# Antibody Fv design against a Burkholderiales 2Fe-2S ferredoxin

Target sequence: MLSRTITLHFVSADGRASTISGKIGKSLMQAAVAGGISEVVAECGGKLTCATCHVYVREPFASDAAKLSPPGAEELAMLAFTAMPRQANSRLSCQIQLTPALDGLTLELPLSQY

Starting Fv, numbered sequentially along each chain: VH: QVQLVQSGAEVKKPGSSVKVSCKASGYILSDYQTHWVRQAPGQGLEWMGVIVLEYGYTDYNQRFKGRVTITADESTSTAYMELSSLRSEDTAVYYCARLSEGPSAFDYWGQGTLVTVSS VL: DIVMTQTPLSLSVTPGQPASISCRSSRSLGDKNGNRGLHWYLQKPGQSPQLLIYKVSNRYIGVPDRFSGSGSGTDFTLKISRVEAEDVGVYYCSQALGLPITFGQGTKLEIK

Predicted starting complex, target first:
Amino acid sequence: MLSRTITLHFVSADGRASTISGKIGKSLMQAAVAGGISEVVAECGGKLTCATCHVYVREPFASDAAKLSPPGAEELAMLAFTAMPRQANSRLSCQIQLTPALDGLTLELPLSQY
Amino acid sequence: QVQLVQSGAEVKKPGSSVKVSCKASGYILSDYQTHWVRQAPGQGLEWMGVIVLEYGYTDYNQRFKGRVTITADESTSTAYMELSSLRSEDTAVYYCARLSEGPSAFDYWGQGTLVTVSS
Amino acid sequence: DIVMTQTPLSLSVTPGQPASISCRSSRSLGDKNGNRGLHWYLQKPGQSPQLLIYKVSNRYIGVPDRFSGSGSGTDFTLKISRVEAEDVGVYYCSQALGLPITFGQGTKLEIK
């Protein structure tokens, strides 16, 4: 049987790296919270009514639409409210569902979500 | 240079609809979110909804869900807010406001449009 | 929805004296490091609201330095070091963590 988990890499604003496992079918936000990534606050619990689960996606995933679905209009509108500057590679982690194609996904954490 | 100019005051009967316009100048309308905020006489500010033309997105305060429609026409640089099934409680000044992305704040406001609902 | 509560609701100040307005949120808007979506607006008599302070402590362009903002978590303060006649109006705090955007009830500032 193929693994039902994938490997996720998080890089803090100070450069500290963390590696966790994420369950396929869960959101990136859920995996980050379960894996103890405290920089993912998720104030609204993933309801897309806030922007406190903000991450920056690293290449090659950031520009690979075959592996990482691009953000929808609602997510793009909510990214205007992030505490740290929105970049071209900004995502709300609650909107990223984990799939086998995302194995090795690397996220940079903003300095603050508030 | 940046300016939001709204349509004039209106007097409406209960059960009718009103559509307020907000013409933007000095910037490209689709580069910013346009929000609508109202203020009942002697009362505070109440957020009604938003249009984000760049992404084809609208969202509304649940209080007004089903009665508010926000649209825009980029070719005329004009946003619109329509409120249907008017009640006397809808008597208010209606503002459009531009959201500045970095600050996430309303940096420019229209002059306001008084809508009076009376029988 | 995040409820914003202002105190006092009305304030009468002698010209040249300081004024202080509190804003409390029903949910944390972040720690002291954050560039939070907590903003202050002034609505002068007969006018539209105008932005004074954005993200807790940043003065908007053209706002006099007698205005300052501070706070974190759930407690925020707008201070006017020396009130002038042109400062008359209603002050609103607002949060914009996301949608819906919500406002405090307003604080009416008058000159004695």
């Amino acid at each position: 049987m193929l693994s039902r988990t994938i490997t996720l890499h998080f890089v803090s604003a100070d450069g500290r790296a963390s590696t966790i496992s994420g369950k396929i079918g869960k959101s990136l936000m859920q995996a980050a919270v379960a894996g103890g990534i405290s920089e993912v606050v998720a104030e609204c619990g993933g309801k897309l009514t806030c922007a406190t689960c903000h991450v920056y996606v690293r290449e090659p995933f950031a520009s690979d639409a075959a592996k990482l679905s691009p953000p929808g209009a609602e997510e793009l509108a909510m990214l205007a409210f992030t505490a740290m500057p929105r970049q071209a590679n900004s995502r709300l982690s609650c909107q990223i569902q984990l799939t086998p194609a995302l194995d090795g996904l690397t996220l940079e954490l903003p300095l603050s979500q508030y | 240079q940046v300016q939001l100019v709204q349509s004039g005051a209106e007097v409406k009967k209960p059960g009718s609809s009103v559509k307020v316009s907000c013409k933007a100048s000095g910037y490209i309308l689709s580069d910013y979110q346009t929000h609508w905020v109202r203020q009942a006489p002697g009362q505070g500010l109440e957020w009604m909804g938003v249009i984000v033309l760049e992404y084809g997105y609208t969202d509304y305060n649940q209080r007004f869900k089903g009665r508010v429609t926000i649209t825009a026409d980029e070719s005329t640089s004009t946003a619109y807010m329509e409120l249907s099934s008017l009640r006397s409680e809808d008597t208010a000044v209606y503002y459009c406001a531009r959201l500045s992305e970095g600050p996430s704040a309303f940096d420019y406001w229209g002059q306001g449009t008084l809508v009076t609902v009376s029988s | 929805d995040i409820v914003m509560t202002q105190t006092p609701l009305s304030l009468s100040v002698t010209p040249g004296q300081p004024a202080s307005i509190s804003c409390r949120s029903s949910r944390s808007l972040g720690d002291k490091n954050g560039n939070r979506g907590l903003h202050w607006y002034l609505q002068k008599p007969g006018q539209s609201p105008q932005l004074l302070i954005y993200k807790v402590s940043n003065r908007y362009i053209g706002v006099p330095d007698r205005f300052s903002g501070s706070g974190s978590g759930t407690d925020f303060t707008l201070k006017i070091s020396r009130v002038e006649a042109e400062d008359v109006g209603v002050y609103y705090c607002s949060q914009a963590l996301g949608l819906p955007i919500t406002f405090g009830q307003g604080t009416k500032l008058e000159i004695k």

All structures and binding outcomes here come from computation rather than measurement.

## Light-chain S28F and L99Y

For this variant, predicted binding strength grows. In CDR-L1, F28 packs against the target's terminal Y114, which serine only grazed. In CDR-L3, Y99 keeps leucine's contacts with target M78 and F81 and adds A77, although a backbone hydrogen bond to target T49 goes, as does light-chain I101's contact with F81.

The rings probably bury more nonpolar surface, but their contributions can't be separated. Both carry forward into the parent sequence, meaning the best design so far.

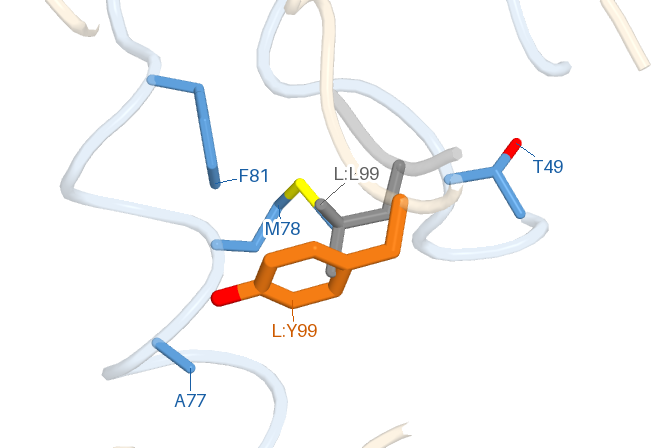
Light-chain L99Y near target T49, A77, M78 and F81, with the old side chain gray, the new one orange and the target blue. Throughout, dashed lines are the polar contacts of just the one model drawn; the text counts only contacts that most of the models share.

## Heavy-chain Q33E and Y57A, light-chain G30Y and L97P

With these changes, predicted binding suffers badly, and no reliable pose emerges. In the parent, heavy-chain Q33 hydrogen-bonds to the backbone of target A77, and heavy-chain Y57 covers A73, E74 and A77 on the same helix. Glutamate lacks glutamine's donor group and alanine lacks the ring, so either could be costly. The two light-chain positions make little contact, but their replacements could distort the loops.

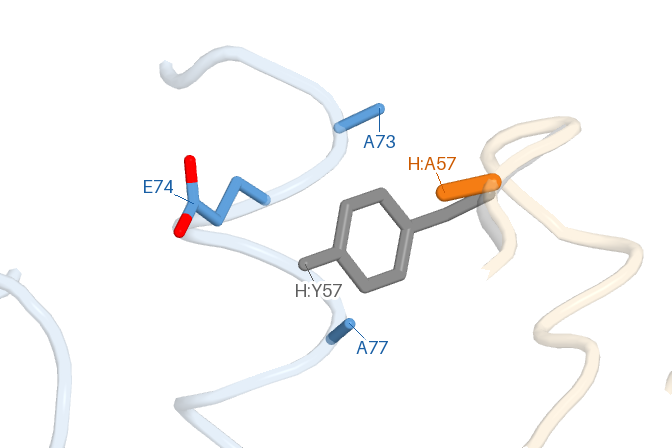
Heavy-chain Y57A laid onto the parent's pose, beside target A73, E74 and A77.

## Light-chain G34V and A96F

Due to this pair, the modelled interaction is severely undermined, leaving no trustworthy placement. G34 only brushes target Y114, while A96 sits against target F81. Phenylalanine may not fit where a methyl group did, and valine may resist a backbone shape that glycine allows.

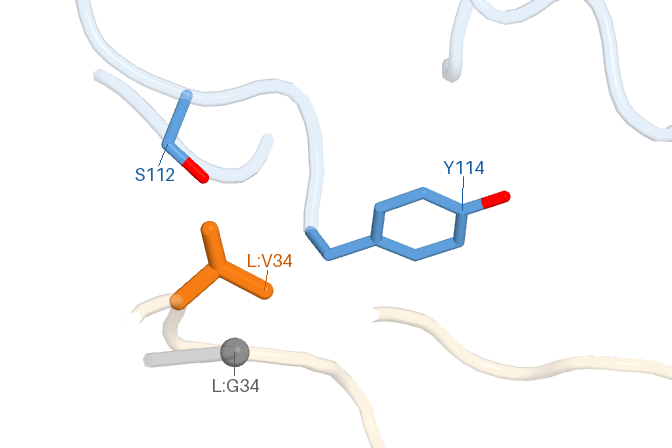
Light-chain G34V with target S112 and Y114.

## Heavy-chain L99T and light-chain R36N

Following these changes, the binder is expected to bind far less tightly, and its pose is unresolved. The parent's heavy-chain L99 packs against target F81, while light-chain R36 forms a salt bridge with target E43 and lies against Y114. Threonine offers less nonpolar surface and asparagine has no charge, so either loss could matter.

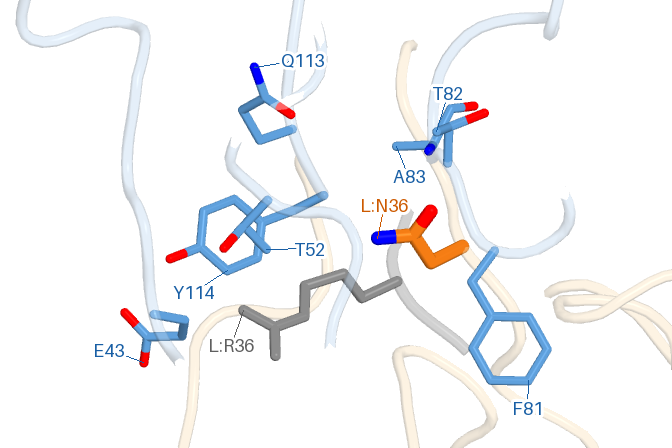
Light-chain R36N amid target E43, F81, Q113 and Y114.

## Light-chain G30V and G34V

Predicted affinity here is sharply diminished versus the parent sequence, with no dependable complex. Both glycines make only glancing contact with target Y114, so lost contacts don't explain it. CDR-L1 may need their flexibility, though neither change is tested alone.

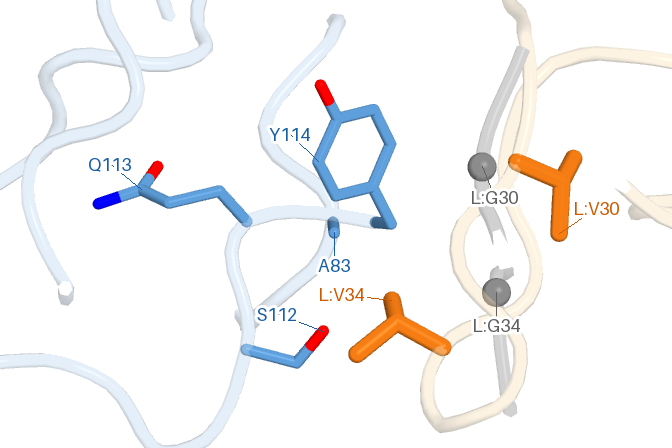
Light-chain G30V and G34V overlaid on the parent's pose, near target A83, S112, Q113 and Y114.

## Heavy-chain Q33W and E101Q

The computed call on this pair is strongly unfavorable, and the Fv finds no convincing position. Tryptophan puts a bulky ring where Q33 bonds to the backbone of target A77. In CDR-H3, E101 rests on target A80 and pairs with R86, and glutamine keeps its shape but not the charge needed for that salt bridge.

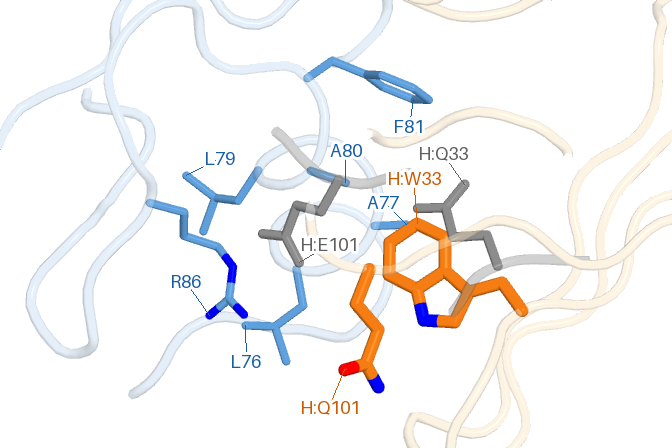
Heavy-chain Q33W and E101Q near target A77, A80, F81 and R86.

## Heavy-chain E101I and light-chain L97V

For this variant, predicted binding strength shrinks drastically, again without a reliable pose. Isoleucine cannot replace E101's salt bridge to target R86. Light-chain L97 merely skirts target T49 to A51, M78 and F81, so any cost from valine may come through loop shape.

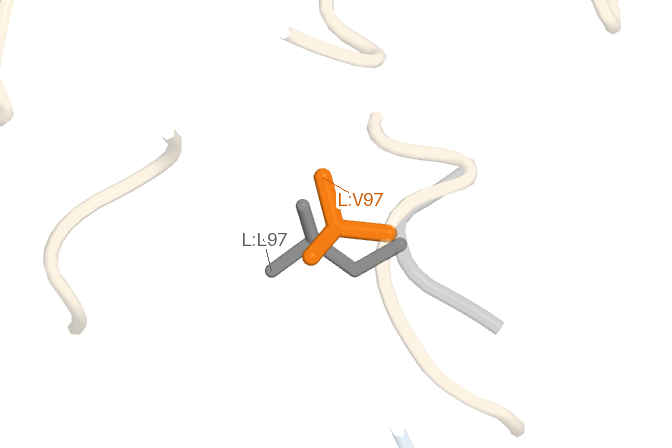
Light-chain L97V placed on the parent's pose, with no target residue close enough to draw.

## Heavy-chain S104T, light-chain L29R, D31N and R36A

With these changes, predicted binding improves. Light-chain A36 gives up arginine's salt bridge to target E43 and most of its contact with Y114, but R29, where leucine only grazed Y114, now pairs with E43. Light-chain N31 hydrogen-bonds to target S112, whereas aspartate had no steady partner, and light-chain L97 settles against Y114.

On the heavy chain, T104 stays against target F81 but loses serine's hydrogen bond to the A80 backbone. Heavy-chain Y57 loses target A73, and E101 loses A80 and R86.

The CDR-L1 gains plausibly outweigh these losses, and R36 looks dispensable when another arginine serves E43. All four changes join the parent sequence.

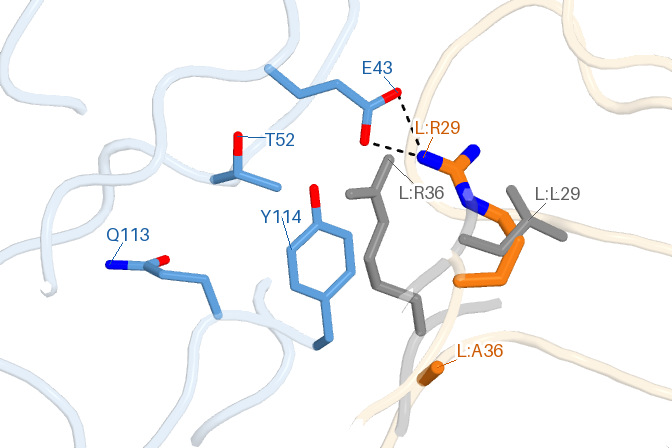
Light-chain R36A and L29R with target E43, T52, Q113 and Y114.

## Heavy-chain Y57F, light-chain R29L, N31K and Y99L

Due to this set, the modelled interaction is heavily undermined. Light-chain L29 drops the salt bridge to target E43, and K31 loses the hydrogen bond to S112. Light-chain L99 still touches target M78 and F81 and regains the T49 backbone bond, while heavy-chain F57 keeps tyrosine's contacts with target E74 and A77.

New contacts from light-chain N35 to target A83 and light-chain A96 to F81 don't compensate. The lost CDR-L1 polar interactions are the likeliest cause.

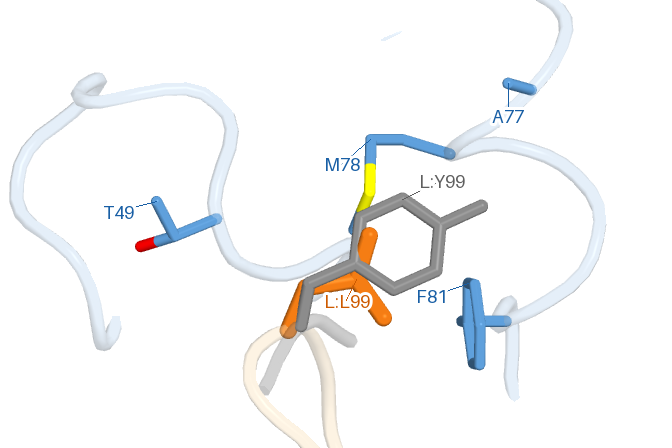
Light-chain Y99L beside target T49, A77, M78 and F81.

## Heavy-chain Y57F and P103M

Following these changes, the binder is expected to bind more tightly. F57 covers target A73 as well as E74 and A77, suggesting that the ring suffices without its hydroxyl. Neither proline nor methionine at 103 makes steady contact, yet nearby heavy-chain E101 recovers target A80 and R86, and light-chain R27 forms a salt bridge with target E43.

Removing proline may let CDR-H3 settle differently, but neither change can take sole credit. Both are kept.

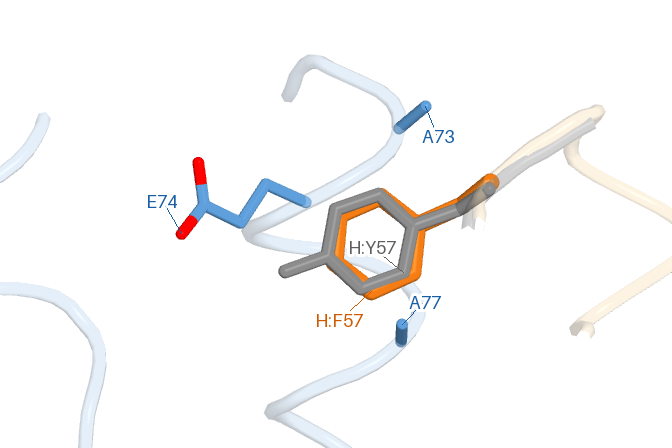
Heavy-chain Y57F against target A73, E74 and A77.

## Heavy-chain Q33M and E101Y

Predicted affinity is greatly diminished versus the parent sequence, and no credible pose is found. Methionine is about glutamine's size but cannot donate its hydrogen bond to the target's A77 backbone, and tyrosine cannot form the salt bridge with R86. Which loss matters more remains open.

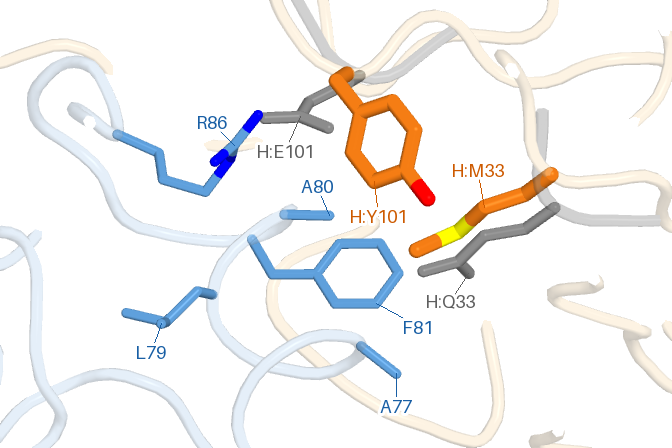
Heavy-chain Q33M and E101Y near target A77, A80, F81 and R86.

## Heavy-chain Y55F and F57Y, light-chain Y99F and I101N

The computed call on this set is strongly unfavorable. Heavy-chain F55 holds target A73 and L76 but loses A77, as does neighboring V52, while Y57 keeps phenylalanine's contacts. Light-chain F99 retains target M78 and F81 and gains the T49 backbone bond, but N101 largely withdraws from F81.

Light-chain A36 and L97 gain contact with target Y114 and T52, respectively. Still, thinner packing around A77 and a polar residue beside F81 could explain the drop.

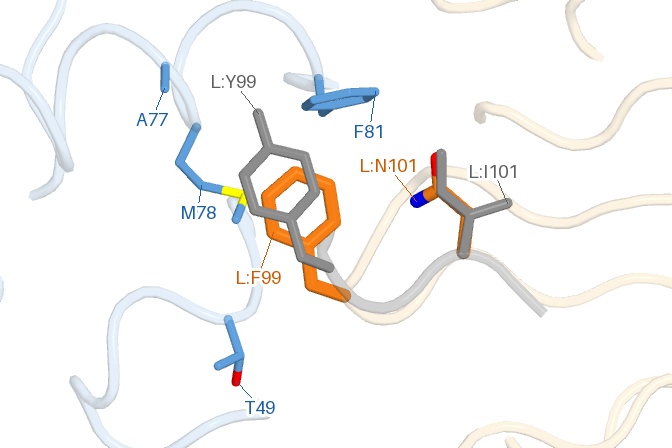
Light-chain Y99F and I101N with target T49, A77, M78 and F81.

## Heavy-chain F57V and L99F, light-chain R27E and F28Y

For this variant, predicted binding strength shrinks steeply, with no dependable pose. Light-chain R27E puts a negative charge where arginine paired with target E43, inviting repulsion, and F28Y adds a hydroxyl to the ring against Y114. On the heavy chain, valine is probably too short to span target A73, E74 and A77, while F99 may crowd F81.

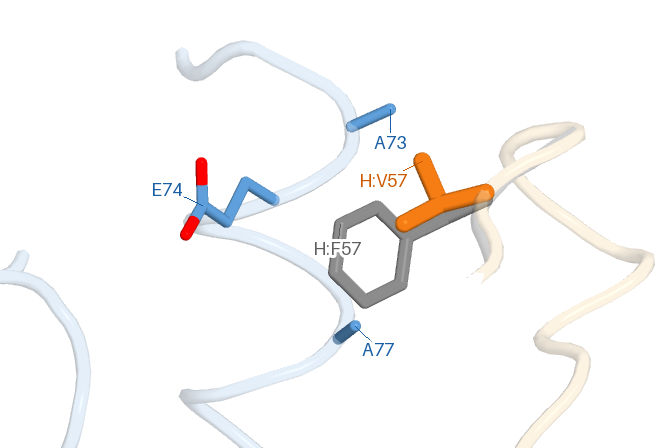
Heavy-chain F57V superimposed on the parent's pose, by target A73, E74 and A77.

## Light-chain R27L and L97W

With this pair, predicted binding suffers. L27 still lies against target E43 but cannot form a salt bridge. W97 loses leucine's packing on target Y114 and only skims T49 to A51, M78 and F81, so its extra bulk seems to buy little. Light-chain Y99 gains target A77, apparently too little to compensate.

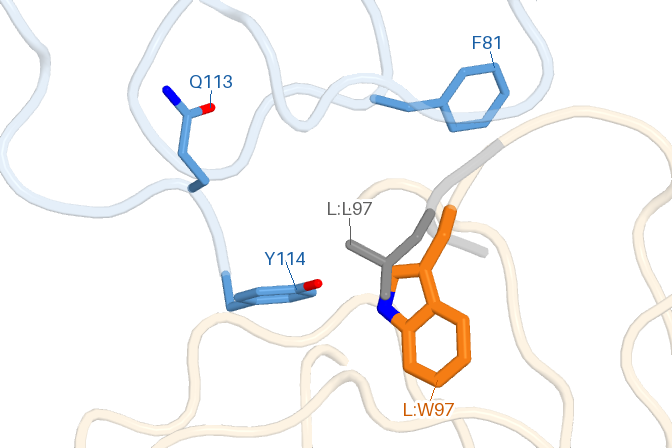
Light-chain L97W near target F81, Q113 and Y114.

## Heavy-chain E101F and light-chain N35L

Due to these changes, the modelled interaction is badly undermined. F101 loses the salt bridge to target R86 and scarcely reaches A80. L35 loses asparagine's backbone-to-backbone hydrogen bond with target Y114, perhaps because the loop shifts. Heavy-chain Y55 also leaves target A77, and new contacts from light-chain L97 to target C50 and T52 don't offset the losses.

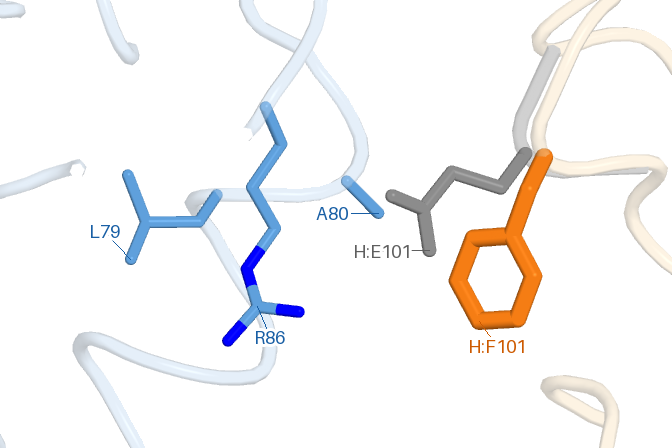
Heavy-chain E101F beside target L79, A80 and R86.

## The best design

It carries heavy-chain Y57F, P103M and S104T, plus light-chain S28F, L29R, D31N, R36A and L99Y. It is predicted to bind far better than the start, with moderate confidence in the modelled interface.

Final sequence: VH: QVQLVQSGAEVKKPGSSVKVSCKASGYILSDYQTHWVRQAPGQGLEWMGVIVLEYGFTDYNQRFKGRVTITADESTSTAYMELSSLRSEDTAVYYCARLSEGMTAFDYWGQGTLVTVSS VL: DIVMTQTPLSLSVTPGQPASISCRSSRFRGNKNGNAGLHWYLQKPGQSPQLLIYKVSNRYIGVPDRFSGSGSGTDFTLKISRVEAEDVGVYYCSQALGYPITFGQGTKLEIK

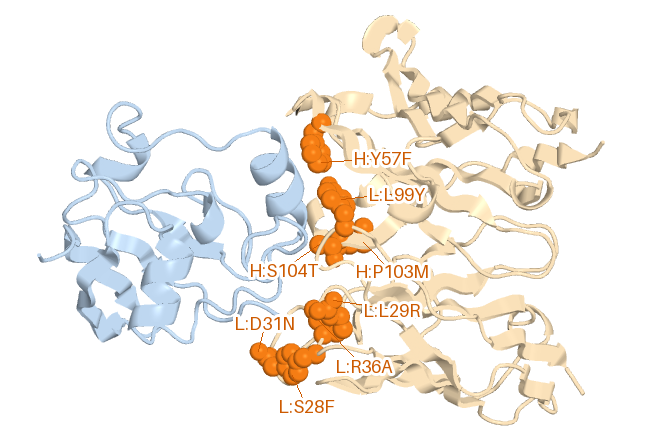
The final complex, with the target pale blue, the binder pale orange and side chains that differ from the start as orange spheres.

## What this target wants

The predictions favor nonpolar cover for the target's A73 to F81 helical stretch. Heavy-chain V52, Y55 and F57 gather around A77, while heavy-chain L99 and T104 and light-chain A96, Y99 and I101 surround F81. Two polar partners complete this side: heavy-chain Q33 for the target's A77 backbone, and acidic heavy-chain E101 for target R86.

On the target's loops, they favor arginines at light-chain 27 and 29 for E43, and light-chain N31 as a hydrogen-bond partner for S112. Target Y114 takes packing from light-chain F28 and L97 and a backbone bond from N35.

They argue against replacing heavy-chain Q33 or E101, shrinking heavy-chain 57, putting a polar residue at light-chain 101, enlarging light-chain G30, G34 or A96, or leaving target E43 short of positive partners. Every variant combines changes, so these preferences are inferred from groups.